Student: How can a nanobody grip a mostly helical surface that mixes water-loving acidic side chains with greasy ones? The target is the bacterial addiction module antitoxin RelB.

Target sequence: MTYRLLYHPLVAEDIENLPENIKDRLQGAIEKRLAPDPVRAGRPLKQSLAGHRKMRVGDYRVIYRVLGDAIMVLKIGHRKDVYTKVKQRLISKPV

Starting nanobody: QVQLQESGGGLVQPGGSLRLSCAASGTTFRYSIRGWYRQAPGKERELVASIMKTFVINYAESVEGRFTISRDNVKNTLYLQMNSLKPEDTAMYYCRDKKSDSWGQGTQVTVSS

Predicted complex (target, then binder):
């Protein structure tokens, strides 16, 4: 069973300027790992990000939540700053 | 540089369907964001739907569930399937390739009883 993928409007811009091989790895991870099994693909987040999960793809993180039969991808970014930036995104453009 | 040509617009009754096509030629980029925009008379151009390659897809709230964007990498063609059309969907529809900042010349969609 494969979950329906939804993307925050800013996710395309999160990855737009990354190298093409990194975009390929991110797409492959999302379609082949995340969509089929979002619980196993990543780990839950805590505190202010409770209810969200992260999937690791090299130095990058895919921040998402599961909503019924869909997965909402909220942000893709480098491990150094993705958590701070997704908090900012959720405050200014709550979904 | 990318050249874009839209087609598939027309006159349709409310509740009807249309499929827009945007053929791309020239130098194209696999991960460039492509999108459909529309502009009604007296209004600003607005994003309707965007797609990066075939996986990161976004829609304007007003068309969610009714419109479907897709991209055929073999034909280098971007599509917009428009279902359950409403009079407020009446506009000139434009295809855009973000990386090259290229636009097509537009195709008119008119939804009228």
């Amino acid at each position: 069973m494969t979950y329906r993928l939804l993307y925050h409007p800013l996710v395309a811009e999160d990855i737009e300027n990354l190298p093409e091989n990194i975009k390929d790895r991110l797409q492959g991870a999302i379609e082949k790992r995340l969509a089929p099994d979002p619980v196993r693909a990543g780990r839950p987040l805590k505190q202010s990000l409770a209810g969200h999960r992260k999937m690791r793809v090299g130095d990058y993180r895919v921040i998402y939540r599961v909503l019924g039969d869909a997965i909402m991808v909220l942000k893709i970014g480098h491990r150094k700053d993705v958590y701070t930036k997704v908090k900012q995104r959720l405050i200014s453009k709550p979904v | 540089q990318v050249q874009l040509q839209e087609s598939g617009g027309g006159l349709v009754q409310p509740g009807g369907s249309l499929r827009l096509s945007c053929a791309a030629s020239g130098t194209t980029f696999r991960y460039s964001i492509r999108g459909w925009y529309r502009q009604a008379p007296g209004k600003e151009r607005e994003l309707v739907a965007s797609i990066m390659k075939t996986f990161v897809i976004n829609y304007a709230e007003s068309v969610e569930g009714r419109f479907t964007i897709s991209r055929d990498n073999v034909k280098n063609t971007l599509y917009l399937q428009m279902n359950s059309l409403k009079p407020e969907d009446t506009a000139m529809y434009y295809c855009r390739d973000k990386k090259s900042d290229s636009w097509g010349q537009g195709t008119q969609v008119t939804v009228s009883s």

Tutor: It has to complement both chemistries. Every structure and binding change here is computed from modelled interfaces, not measured. Numbering is sequential along each chain, without an antibody scheme, and the parent is the best design so far.

Student: What do T28I and F29Y do together in the nanobody's CDR1?

Tutor: This design is predicted to bind more tightly and becomes the parent. The starting nanobody has no reliable placement, and neither new side chain holds a steady target contact, so the gain is unexplained and belongs to the pair.

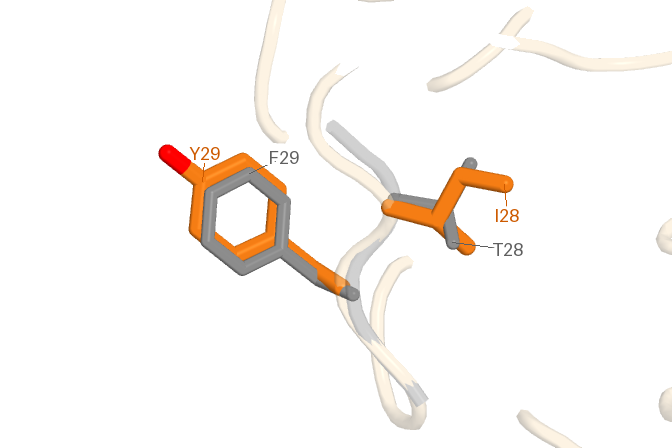
T28I and F29Y, with no target residue near enough to draw; throughout the close-ups, old side chains are gray, new ones orange and target residues blue. Here and below, any dashes link polar atoms that lie close in one sampled model; a bond that most other predictions lack is treated as absent in the text.

Student: And K98M, in CDR3?

Tutor: It is computed to be strongly unfavorable. Lys98 forms salt bridges with the target's Glu13 and Glu16; with methionine, the pose becomes uncertain. Methionine is similarly long but neutral, so the charge probably matters.

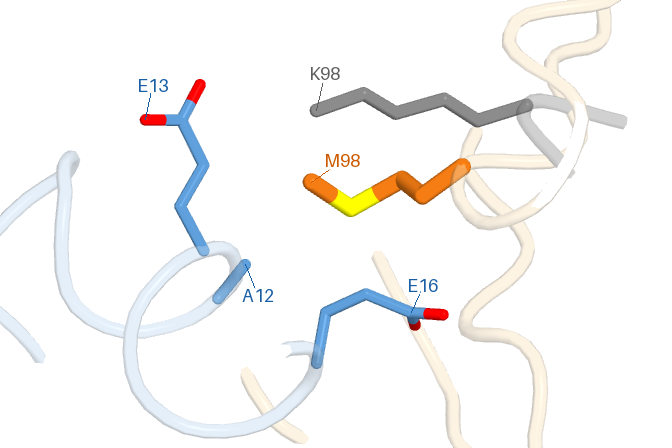
K98M beside target Ala12, Glu13 and Glu16.

Student: What about R30P in CDR1 with I57T in CDR2?

Tutor: The pair is predicted to bind more weakly, with no dependable pose. Arg30 pairs with target Glu20 and Asp24, while Ile57 only grazes target Tyr7. Proline removes the charge and constrains the backbone, a plausible cause, though the mutations cannot be separated.

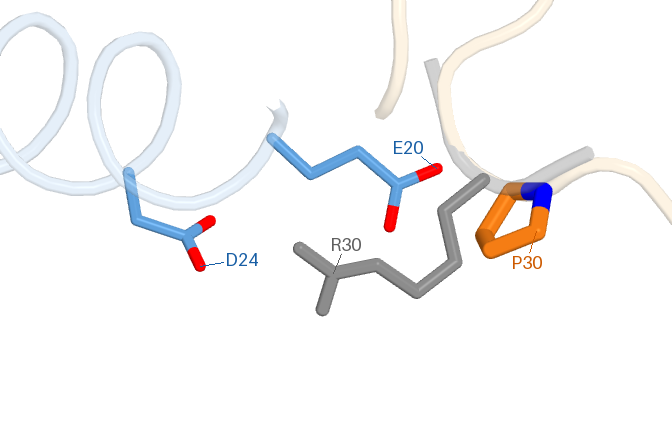
R30P beside target Glu20 and Asp24.

Student: How does N58H fare in CDR2?

Tutor: Predicted binding is much weaker. Asn58 hydrogen-bonds to the backbone of target Tyr7, on a strand, and the histidine design cannot be placed reliably. A ring may not reproduce the small amide's bonding geometry.

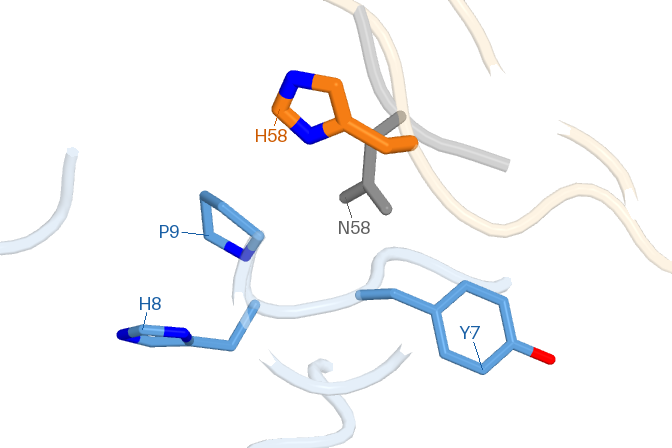
N58H beside target Tyr7, His8 and Pro9.

Student: Suppose we make R30K.

Tutor: Predicted binding is essentially unchanged, so the parent stays. Lysine keeps the salt bridge to target Asp24 but loses the one to Glu20, suggesting that the latter is dispensable.

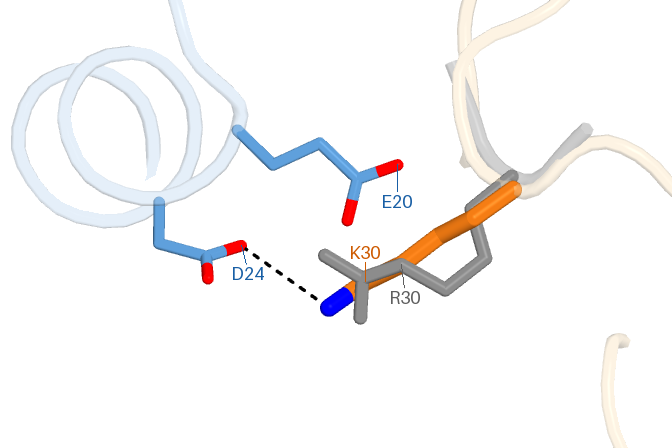
R30K beside target Glu20 and Asp24.

Student: And the opposite swap in CDR2, K53R?

Tutor: That is computed to be unfavorable. Lys53 makes a salt bridge with target Asp24 and lies against Gln27, hydrogen-bonding to it. Arginine keeps the charge, yet the pose turns uncertain; perhaps its broader tip is hard to accommodate.

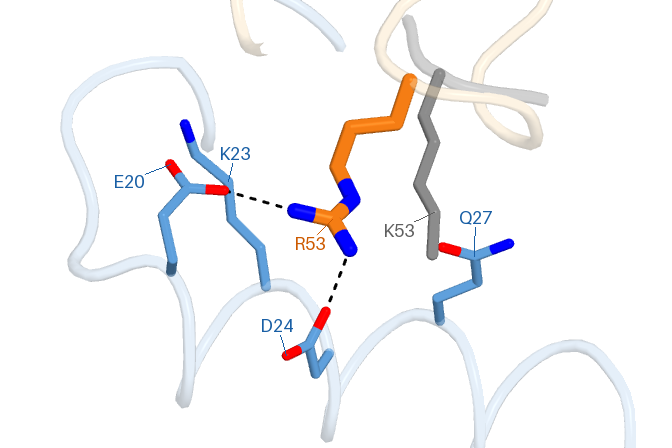
K53R beside target Glu20, Lys23, Asp24 and Gln27.

Student: What happens with V56F, also in CDR2?

Tutor: It is predicted to bind far more weakly. Val56 nestles against target Tyr7, Val11 and Ala12. Phenylalanine yields no trustworthy pose, probably because this hydrophobic patch lacks room for a ring.

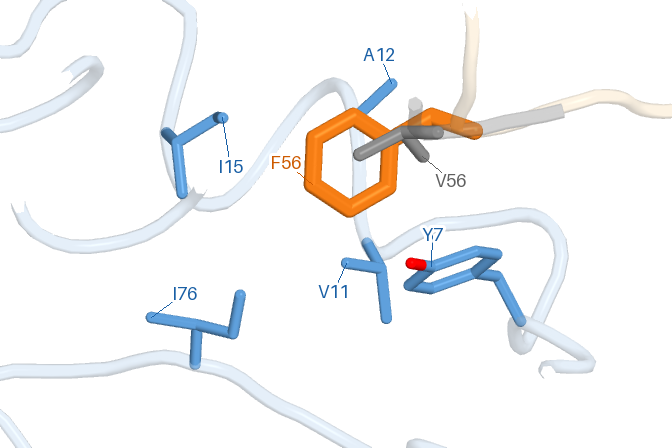
V56F beside target Tyr7, Val11, Ala12 and Ile15.

Student: And next door, F55I?

Tutor: The computed effect is strongly unfavorable. Phe55 rests on target Ile15 and Gln27, while isoleucine leaves the placement unresolved. Both are hydrophobic, so the ring's flat shape or reach may be what counts.

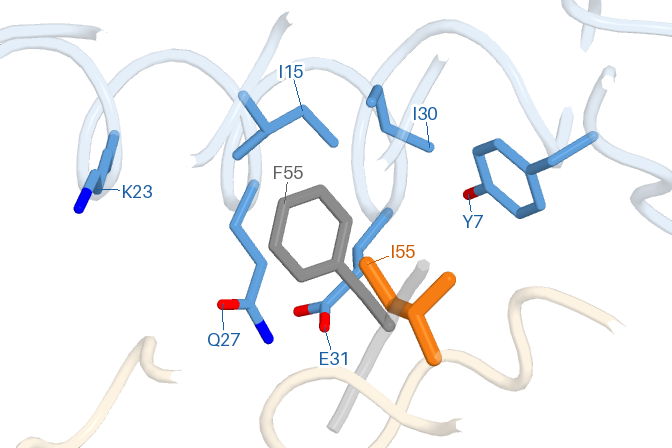
F55I beside target Tyr7, Ile15, Gln27 and Ile30.

Student: What of Y31L in CDR1 with I57V?

Tutor: Together they are predicted to bind much more weakly, and the pose is in doubt. Tyr31 lies along target Glu20, Lys23 and Asp24, hydrogen-bonding to Gln27 and to Asp24, including its backbone. Leucine lacks both ring and hydroxyl, which seems costlier than trimming the marginal Ile57, but neither mutation is isolated.

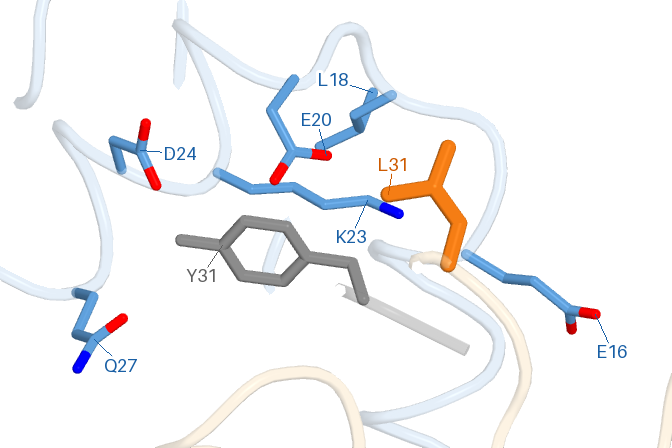
Y31L beside target Glu20, Lys23, Asp24 and Gln27.

Student: How about M52I in CDR2?

Tutor: It is computed to be very unfavorable. Met52 fits against target Ala12, Ile15 and Glu16; isoleucine gives no credible arrangement. A shorter, branched side chain may not follow the helix surface as flexible methionine does.

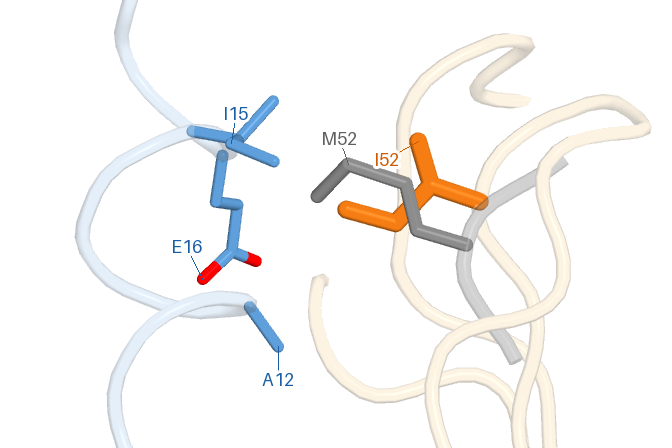
M52I beside target Ala12, Ile15 and Glu16.

Student: And V56N with I57V?

Tutor: Predicted binding is again far weaker, without a settled pose. Asparagine puts a polar amide where valine meets target Tyr7, Val11 and Ala12, and burying it is probably costly. Losing Ile57, which brushes Tyr7, could also contribute.

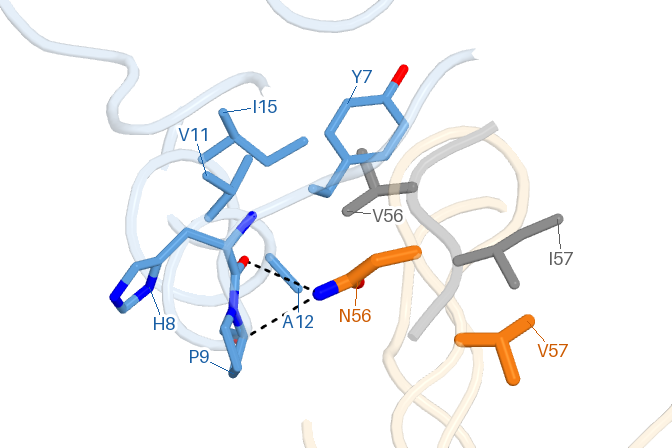
V56N and I57V beside target Tyr7, Val11 and Ala12.

Student: What do I57L and N58I do?

Tutor: This design is predicted to bind more weakly. Leu57 still just skims target Tyr7, while Ile58 trades the backbone hydrogen bond for packing against Pro9 and Ala12. Elsewhere, nanobody Glu64 gains a salt bridge to target Arg4, but Arg30 loses Glu20, and Tyr31 loses its packing and backbone bond with Asp24. The new contacts apparently do not repay the losses.

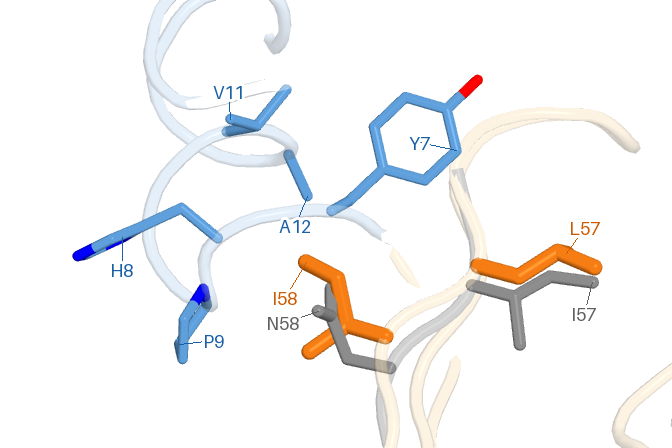
I57L and N58I beside target Tyr7, Pro9 and Ala12.

Student: What about R34M, at the end of CDR1?

Tutor: It is computed to be favorable and is carried into the new parent. Neither side chain contacts the target steadily. Nanobody Phe55 gains packing with target Tyr7 and Ile30, while Thr54 loses its hydrogen bond to Gln27. The effect looks indirect, perhaps through how the loops sit.

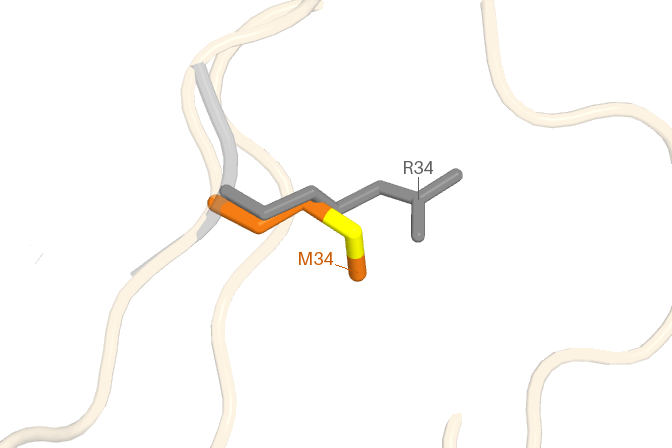
R34M, with no target residue near enough to draw.

Student: And K53G?

Tutor: It is predicted to bind more tightly, so it joins the parent. Glycine gives up lysine's contacts with target Asp24 and Gln27. Nanobody Thr54 regains its bond to Gln27, but Phe55 loses Tyr7, Ile15 and Ile30. Contacts alone hardly explain the gain; given the arginine result, relieved crowding or a freer backbone may help.

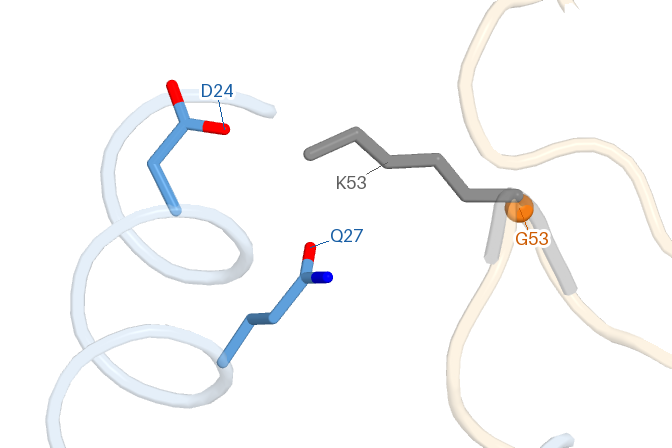
K53G beside target Asp24 and Gln27.

Student: What happens with Y31N and F55A together?

Tutor: They are computed to be strongly unfavorable, and no convincing pose emerges. Tyr31 covers target Glu20, Lys23 and Asp24 and hydrogen-bonds to Asp24 and Gln27; Phe55 leans on Gln27. Removing both rings probably strips away much contact surface, though their shares are unknown.

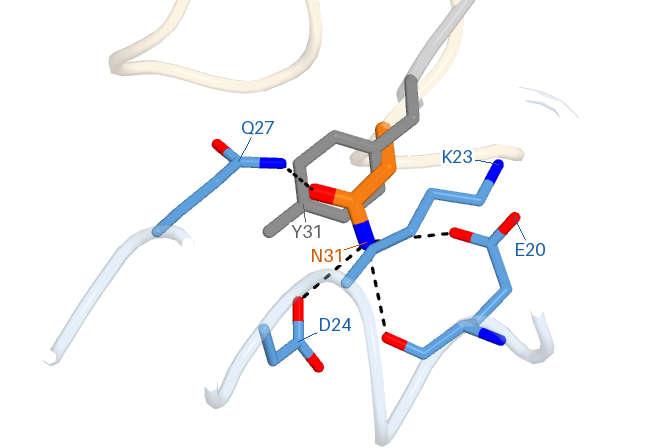
Y31N beside target Glu20, Lys23, Asp24 and Gln27.

Student: And the reversion Y29F?

Tutor: Predicted binding is about the same, and the parent keeps tyrosine. Tyr29 only brushes target Glu20 and Lys23, and phenylalanine brushes Glu20, so the hydroxyl seems to add little.

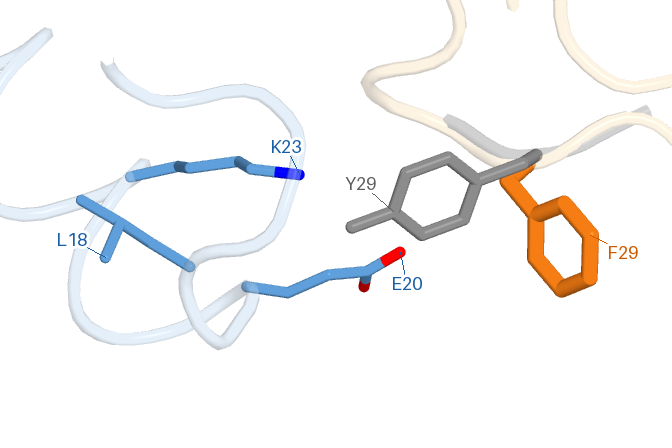
Y29F beside target Leu18, Glu20 and Lys23.

Student: How does F55W fare?

Tutor: It is predicted to bind more weakly. Where Phe55 rests on target Gln27, tryptophan also reaches Ile15, Leu26 and Ile30, but nanobody Thr54 loses its hydrogen bond to Gln27. The larger ring may unsettle the loop; more contact need not mean a better fit.

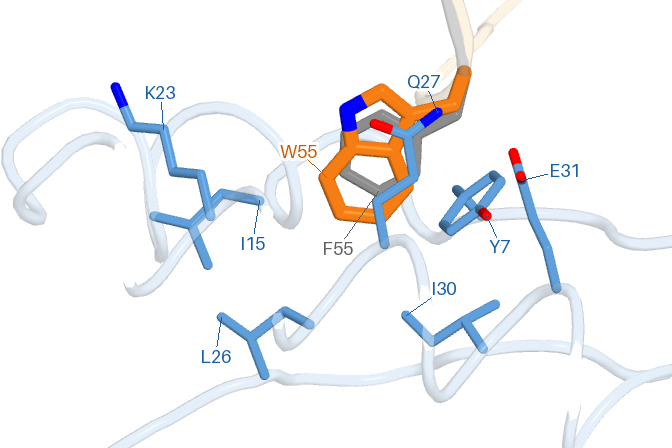
F55W beside target Ile15, Leu26, Gln27 and Ile30.

Student: And Y29D?

Tutor: The computed effect is neutral, leaving the parent in place. Aspartate replaces tyrosine's glancing contacts with a negative charge near target Glu20. That could repel, but water may screen it at the interface's edge.

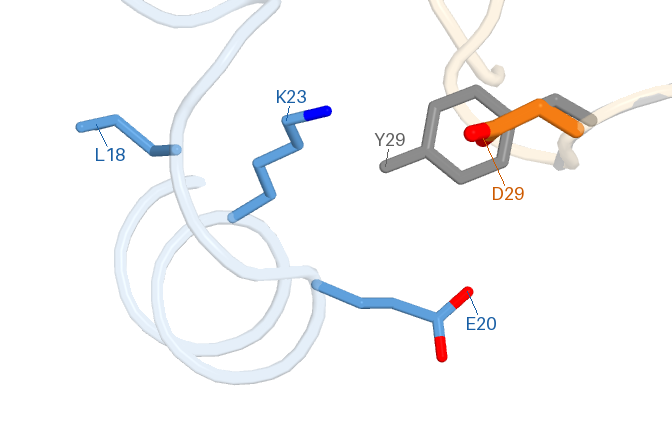
Y29D beside target Leu18, Glu20 and Lys23.

Student: Which design is best overall?

Tutor: The one carrying T28I, F29Y, R34M and K53G. It is predicted to bind far more tightly than the start, with moderate confidence in its interface.

Final nanobody: QVQLQESGGGLVQPGGSLRLSCAASGTIYRYSIMGWYRQAPGKERELVASIMGTFVINYAESVEGRFTISRDNVKNTLYLQMNSLKPEDTAMYYCRDKKSDSWGQGTQVTVSS

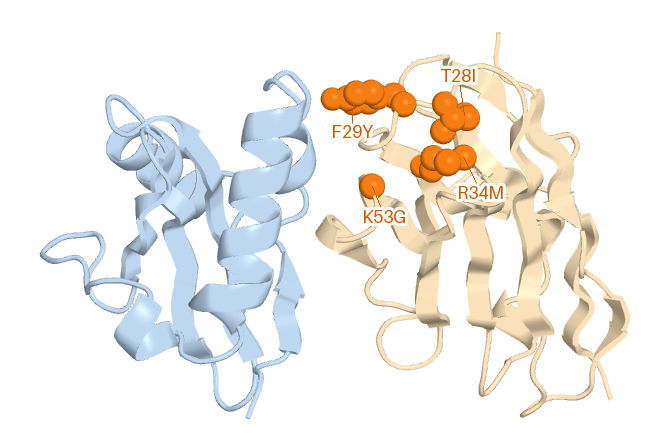
The final complex, with the target pale blue, the nanobody pale orange and side chains differing from the start as orange spheres.

Student: So what does this target want from a binder?

Tutor: The predictions favor positive charge facing its acidic residues: nanobody Lys98 for Glu13 and Glu16, and arginine or lysine at 30 for Asp24. They favor closely fitted hydrophobic groups, with flexible Met52 against target Ala12 and Ile15, compact Val56 against Tyr7, Val11 and Ala12, and Phe55 against Gln27. Nanobody Ile33 also meets Ala12 and Glu16, though it is never varied. Hydrogen bonds complete the interface: aromatic Tyr31 to target Asp24 and Gln27, Thr54 to Gln27, and Asn58 to the Tyr7 backbone.

Away from steady contact, the predictions prefer methionine at nanobody position 34 and glycine at 53, and tolerate variety at 29. They argue against neutralizing 98, branching at 52, extra bulk at 53, 55 or 56, losing the ring at 55, replacing Asn58 and, less certainly, polarity at 56 or losing Tyr31.